Mutating a minibinder against a Sphingorhabdus pyrophosphokinase

The surface covered by the binder is a patch of β-strands and neighbouring loops, mixing hydrophobic and charged side chains, on 2-amino-4-hydroxy-6-hydroxymethyldihydropteridine pyrophosphokinase from Sphingorhabdus. The binder, a 74-residue minibinder, meets it with strands and loops of its own. All structures and binding effects described here are computed, and none was measured experimentally.

Target sequence: MTHATTQLYIIALGSNQYLPKYGGPDKILMRAAEILECDEIDVLSFSKIITSRAIGPSKRNYANAAALICTPLPPQKLLRHLKNTENLFGRKSRKGADIGQKWRSRPLDLDIITWSGGCFVGDSPSLIIPHPMMTNRDFVLGPAAQIAGKWRDPHSGFSISQIFFQKNRSKPLDQFGKGL

Starting binder sequence: SSKKYRITMRKVEKPGSVRYLITVYDDDDDDDDDDDDDTIDIYVKIYEDKNGKLKAKITVIKNQKPKTTTIDLD

This is the structural model for those sequences.
């Protein structure tokens, strides 16, 4: 019987591309979750995959999901593992044309959203946990709430579900004049 | 509803393993301010290793703190 100190993380997964080897964005996310599971990483839960509207100048829809993982890896070692996983799906932008926006050249994005140890700030490589954009992105909050909605944000003390509900409280209720 | 606790269980089968999520939580919140410091999530993965030995990997999460144990089931 072996007991190991373990860490718990929520990982966001995103894709907006097609790879002949794997298929469309949803298939890429499913394959990424399979590859992520390894001797050092257990994928405890994986959200449903959603299509979300593109943000910013891109017009492409994204497939998005979240995974709850358990691993002995500390934050910066996990980040390196996630980068290696992204690289397995390739990063085929034009060589020598990496000026400008390059997010659309990567078939798979993996981000560390939250960590059971709380807050982390590191700078070689740069890593901030909770992810600075977590609360601004419904395509992160929604999937994360599905699999780990009770997770508390260490900055606000609110759960991910509470944060997600607060951001969306006014939309349907404002239509009926109830939300004040 | 029953009492103070509700238990849910979800089963997921994949090639080579079966997984369960068992959640124990307090369901007396019709207006909760919150708290789920009593929620326990239990993840069970049942699988065969490469020698055909049946194993269970159990991860218990309480207050966002995981503890993992692997048990031989043969």
């Amino acid at each position: 019987m072996t007991h190991a100190t373990t860490q718990l993380y929520i990982i966001a997964l995103g894709s907006n591309q097609y790879l002949p080897k794997y298929g469309g964005p949803d298939k890429i996310l499913m394959r990424a979750a399979e590859i992520l599971e390894c001797d050092e990483i257990d994928v405890l839960s994986f959200s449903k995959i959603i299509t979300s509207r593109a943000i910013g100048p891109s017009k492409r829809n994204y497939a998005n999901a979240a995974a709850l993982i358990c691993t002995p890896l500390p934050p910066q070692k996990l980040l390196r593992h996630l980068k290696n996983t992204e690289n397995l799906f390739g990063r085929k932008s034009r060589k020598g044309a990496d000026i400008g926006q390059k997010w659309r050249s990567r078939p798979l994005d993996l981000d560390i959203i939250t960590w059971s140890g709380g807050c982390f700030v590191g700078d070689s490589p740069s890593l901030i946990i909770p992810h600075p954009m977590m609360t601004n992105r419904d395509f992160v909050l929604g999937p994360a709430a599905q699999i780990a909605g009770k997770w508390r944000d260490p900055h606000s003390g609110f759960s991910i579900s509470q944060i997600f509900f607060q951001k969306n409280r006014s939309k349907p209720l404002d239509q009926f004049g109830k939300g004040l | 509803s029953s009492k103070k606790y509700r238990i849910t269980m979800r089963k997921v089968e994949k090639p080579g393993s079966v997984r369960y999520l068992i959640t124990v939580y307090d369901d007396d919140d019709d207006d909760d301010d919150d708290d789920d410091d009593d929620t326990i999530d239990i993840y069970v993965k049942i699988y065969e290793d490469k020698n055909g030995k049946l194993k269970a990997k159990i991860t218990v999460i309480k207050n966002q703190k995981p503890k993992t144990t692997t048990i031989d089931l043969d």

Each step mutates the parent, meaning the best binder so far, and is judged against it.

The first step combines R19→F/I61→V/P66→G. Binder R19, on strand 2, forms a salt bridge with target E37 and a hydrogen bond to the backbone of target V43. I61, on strand 4, rests on target L8, while P66, on strand 5, lies against target T6, Q7, L8 and C70 and makes a backbone hydrogen bond to T6. Together, the mutations are a large setback for predicted binding. The variant cannot be placed reliably; lost polar bonds or the flexibility of glycine may contribute, but their effects are not separated.

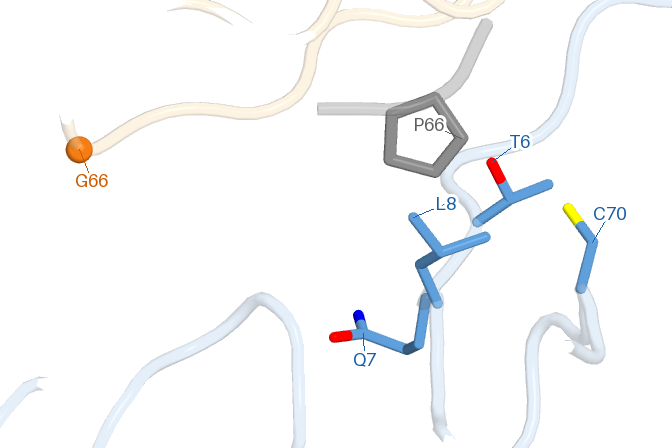
P66→G laid onto the parent's pose, with the old residue gray, the new one orange, and target T6, Q7, L8 and C70 blue. In every panel, a dashed line is a polar contact in that particular model; the text follows the consensus of the predictions, so the two can differ.

Modelled next is Y43→I, on strand 3, where the binder's tyrosine lies against target L44 and L68. It appears to impair binding, and no dependable complex emerges. A shorter, branched side chain may fail to cover the leucines as a ring does.

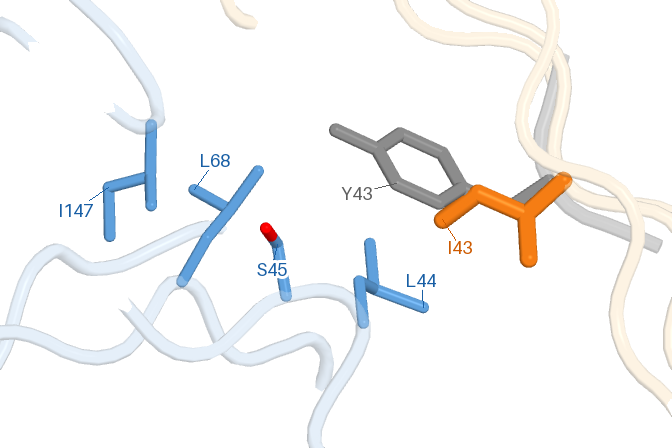
Y43→I laid onto the parent's pose, with target L44, S45, L68 and I147.

Step three makes R19→K/P66→N/T69→Q, replacing the arginine bonded to target E37 and V43, the proline beside target T6 and L8, and a strand 5 threonine that touches target M1 and hydrogen-bonds to H3. Predicted affinity is roughly at parity, so the parent stays. Lysine keeps both of the arginine's interactions, asparagine hydrogen-bonds to T6 and touches L8, and glutamine retains M1. These contacts may be enough to make the lost packing tolerable.

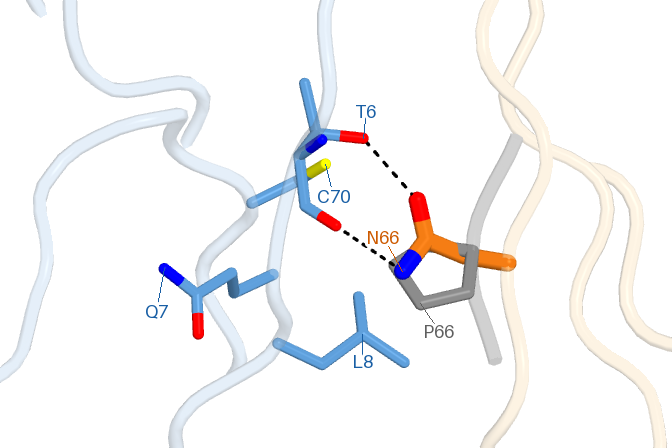
P66→N with target T6, Q7, L8 and C70.

Step four examines Q64→G, in a binder loop where glutamine leans on target W151 and hydrogen-bonds to the backbone of target R152. The prediction is reduced binding. Glycine only grazes target L8 and S116, suggesting that the glutamine's contacts help secure this loop.

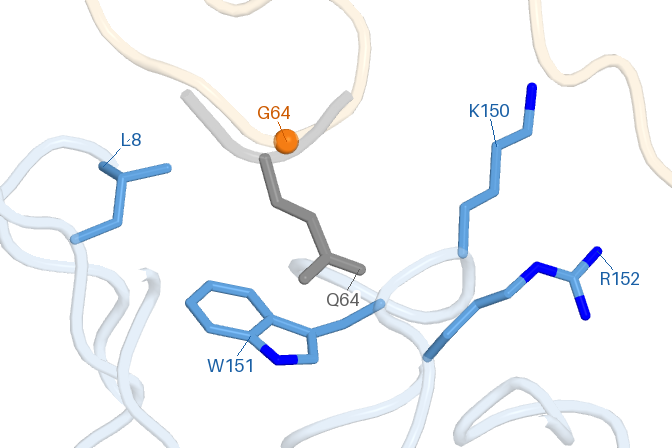
Q64→G with target L8, K150, W151 and R152.

Y43→W enlarges the binder ring that covers target L44 and L68. Introduced into the parent, it is about neutral for predicted binding and is not kept. Tryptophan contacts L44 but not L68. Read alongside the isoleucine result, this suggests that an aromatic face matters here, while extra bulk adds nothing.

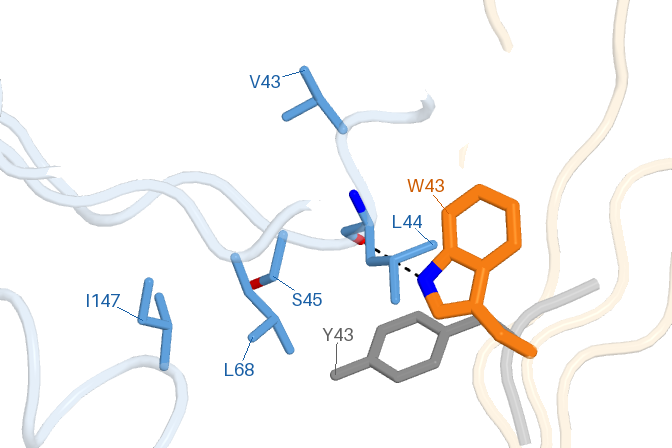
Y43→W with target V43, L44, S45, L68 and I147.

The sixth step models Q64→D, again replacing the glutamine that meets target W151 and R152, and it appears to weaken binding. The variant's placement is uncertain. Although the nearby target K150 and R152 are basic, aspartate may be too short, and it lacks the amide that can donate a hydrogen bond to a backbone carbonyl.

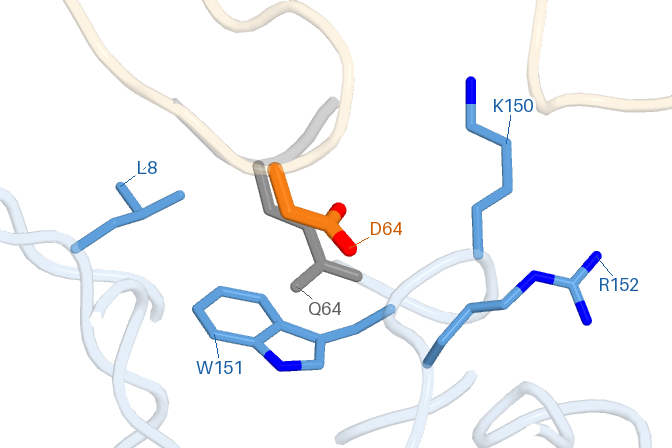
Q64→D with target L8, K150, W151 and R152.

R19→K is now made alone, at the binder position that engages target E37 and the V43 backbone. Predicted affinity is essentially level, and the parent is unchanged. Lysine reproduces both interactions, so either flexible, positive side chain seems able to fill this role.

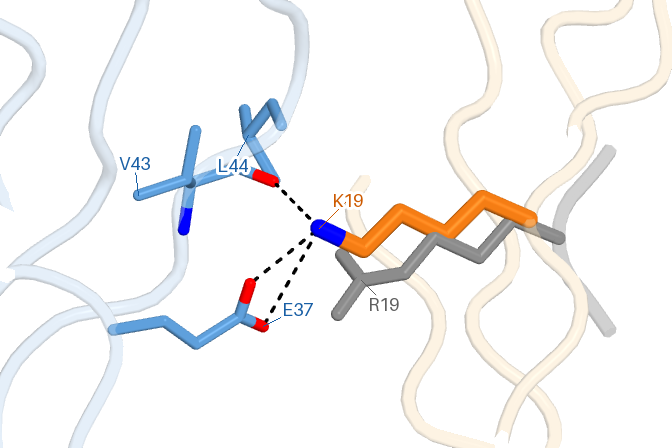
R19→K with target E37, V43 and L44.

Step eight examines K67→E, reversing the charge of a strand 5 residue that only brushes target T6. The prediction is little change in binding, and the mutation is not retained. Glutamate makes no persistent target contact, consistent with a position at the margin of the interface.

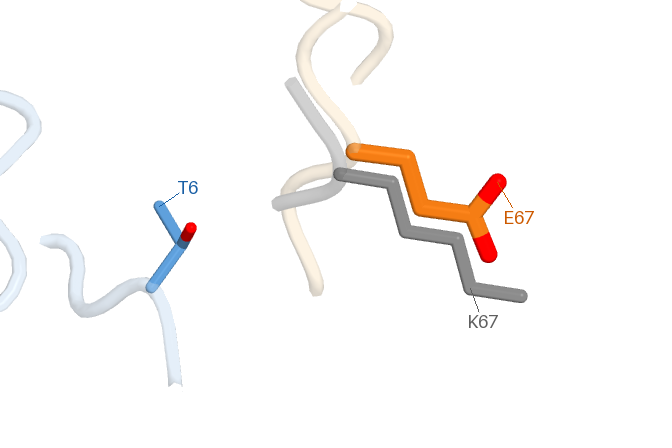
K67→E with target T6.

Step nine combines D36→P/I61→A/T70→D. Binder D36, in a loop, touches target K150 and pairs with the charge of target R152; I61 contacts target L8; and T70, on strand 5, skims target M1 and T2. The combination is a setback for predicted binding and yields no trustworthy pose. Losing the salt bridge or shrinking the side chain beside L8 could be responsible, but no single mutation can be blamed.

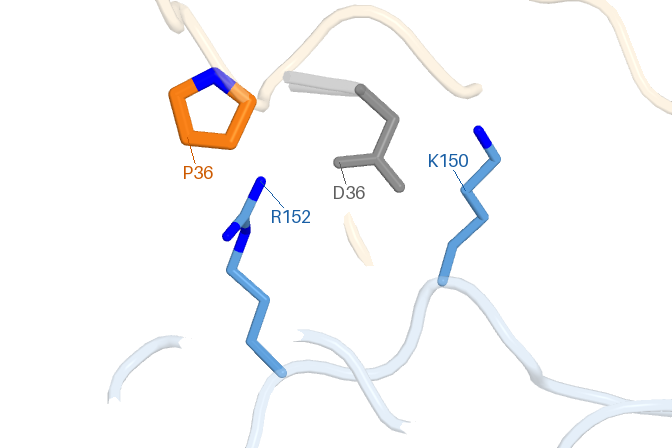
D36→P laid onto the parent's pose, with target K150 and R152.

The tenth step models R19→W/I61→V/K67→S, replacing the binder's arginine at target E37 and V43, its isoleucine at L8 and its lysine near T6. It appears to enhance binding, and the variant becomes the parent. W19 lies against target D42 and L44, V61 keeps the L8 contact, and S67 has no lasting partner. Elsewhere, binder K14 gains a hydrogen bond to the target V43 backbone, and binder Q64 adds packing against R152. Plausibly, tryptophan covers more surface while K14 assumes the arginine's polar role, although the mutations share the credit. The first step also had an aromatic residue at 19 and valine at 61, so its different outcome may reflect glycine at 66 or the smaller ring.

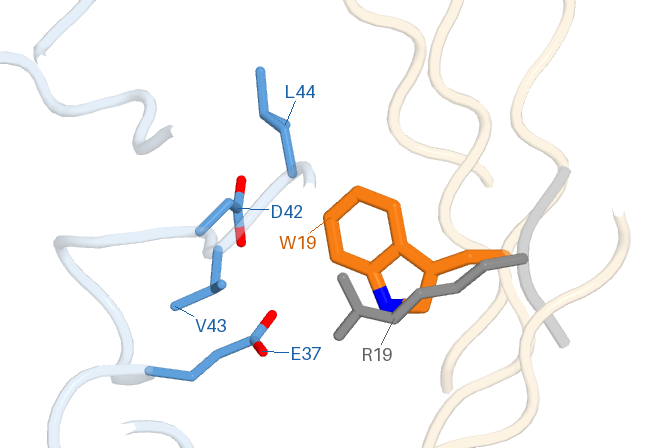
R19→W with target E37, D42, V43 and L44.

In this parent, Q64→K replaces a glutamine that lies against target W151 and R152 and bonds to the latter's backbone. The result is a large loss of predicted affinity, with no reliable placement. Repulsion from target K150 and R152 may contribute, but since glycine and aspartate also fare poorly, the common explanation is probably the loss of glutamine's reach and neutral amide.

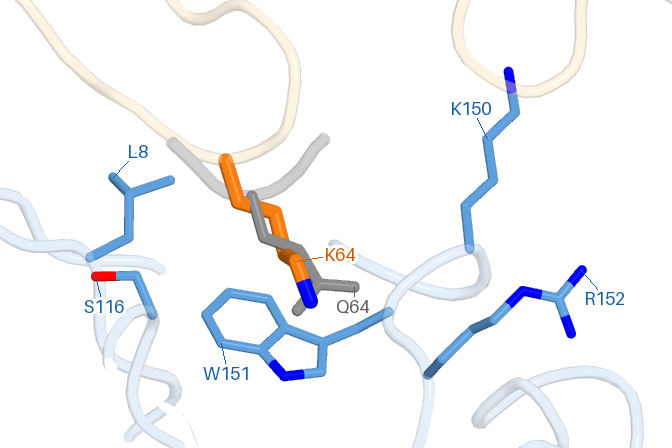
Q64→K with target L8, S116, K150, W151 and R152.

Step twelve examines K14→L/T23→L/D34→P. Binder K14, on strand 1, forms a salt bridge with target E37 and bonds to the V43 backbone, while T23, on strand 2, lightly touches target K150. The binder's loop residue D34, initially paired with target R152, has no stable contact in this parent. The prediction is reduced binding. L14 settles against target F46, neither L23 nor P34 holds a contact, and the binder shifts. Its W19 trades target D42 for V43 and its Y43 gains target S45 and L68, but its T39 leaves target K150 and its K45 loses a salt bridge to D42. Removing the polar anchor at 14 may permit the shift, though that mutation is not tested alone.

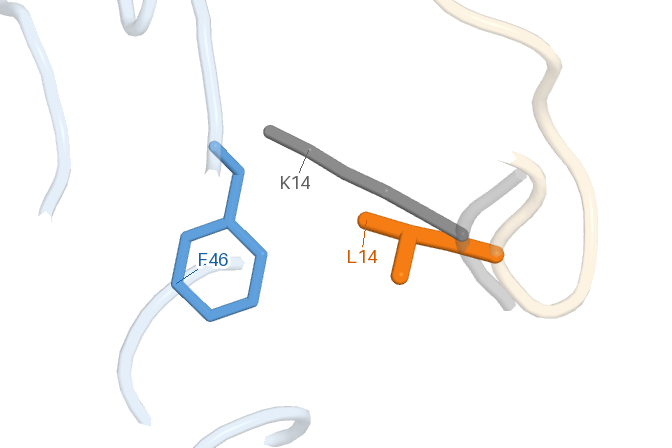
K14→L with target F46, the parent laid onto the new pose.

K14→R changes the same link to target E37 and V43 while preserving the charge. Introduced into the parent, it improves predicted binding and is carried forward. Arginine keeps the backbone hydrogen bond, although this model shows no salt bridge from it to E37. Binder Y43 and T59 regain contact with target L68 and L44, respectively, so the longer side chain may let the sheet seat more closely.

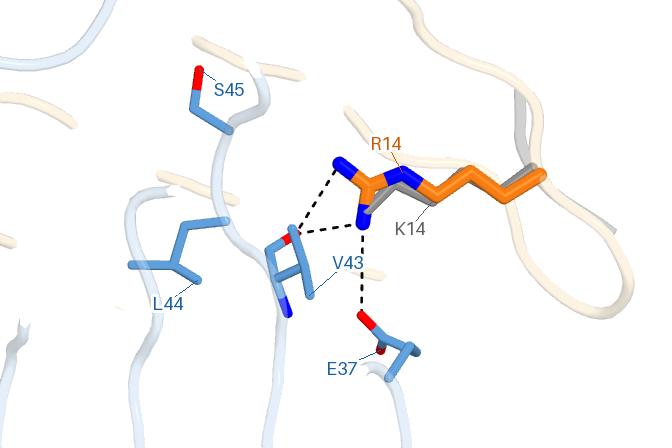
K14→R with target E37, V43, L44 and S45.

Modelled next is T68→V, on strand 5, where the binder's threonine makes only glancing contact with target T2, A4, T6 and C70. It appears to strengthen binding and joins the parent. Valine merely brushes T6 and C70, so the contacts do not explain the gain. Its preference for β-strands might steady the binder.

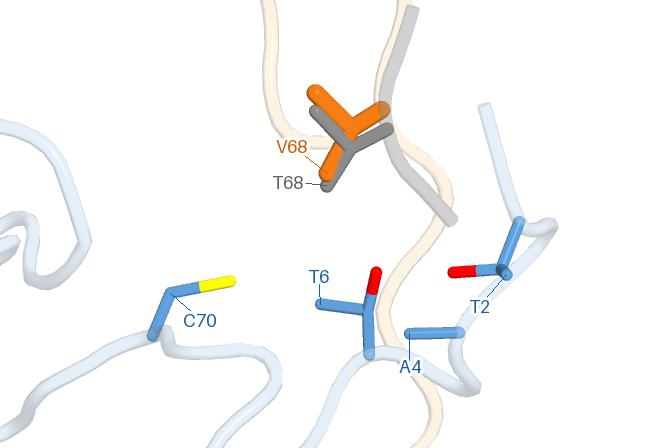
T68→V with target T2, A4, T6 and C70.

Step fifteen makes L21→Y/K45→E/V68→T. Binder L21, on strand 2, grazes target L44 and S45; K45, on strand 3, forms salt bridges with target E37 and D42; and V68 sits at the edge of target T6 and C70. Predicted affinity falls sharply, and no credible complex is obtained. Placing glutamate against two acidic residues is a likely cause, but the bulkier tyrosine and the reversal of the favorable mutation at 68 may also contribute.

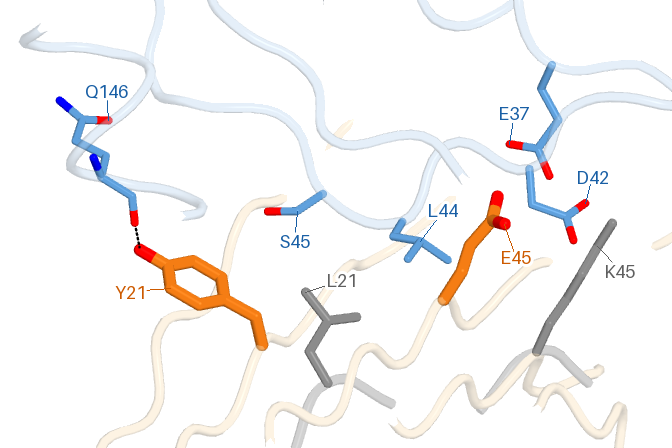
L21→Y/K45→E with target E37, D42, L44, S45 and Q146.

The best design overall comes from step fourteen and carries K14→R/R19→W/I61→V/K67→S/T68→V. It is predicted to bind far better than the starting design, and its interface is modelled with confidence, now including a salt bridge from binder R14 to target E37.

Final binder sequence: SSKKYRITMRKVERPGSVWYLITVYDDDDDDDDDDDDDTIDIYVKIYEDKNGKLKAKITVVKNQKPSVTTIDLD

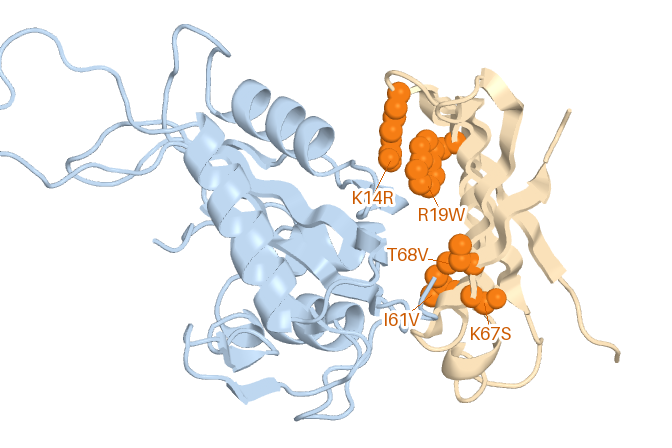
The final complex, with the target pale blue, the binder pale orange, and side chains that differ from the start as orange spheres.

Against this target, the predictions favor positive side chains facing E37 and D42, supplied by binder R14, K45 and K57, with R14 also bonding to the target V43 backbone. Beside these charges, they favor covering target L44 with aromatic residues, tryptophan at binder position 19 and tyrosine or tryptophan at 43, supported by T59. Binder V61 and P66 cover target L8, and valine is preferred to threonine at 68, whereas position 67 tolerates change. At the target loop from K150 to R152, the favored binder keeps an acidic D36, a small T39 and, with the clearest evidence, glutamine at 64. The predictions argue against glycine, aspartate or lysine at binder position 64 and isoleucine at 43. Less certainly, because they occur only in combinations, leucine at 14, proline at 36, glutamate at 45, alanine at 61 and glycine at 66 are also disfavored.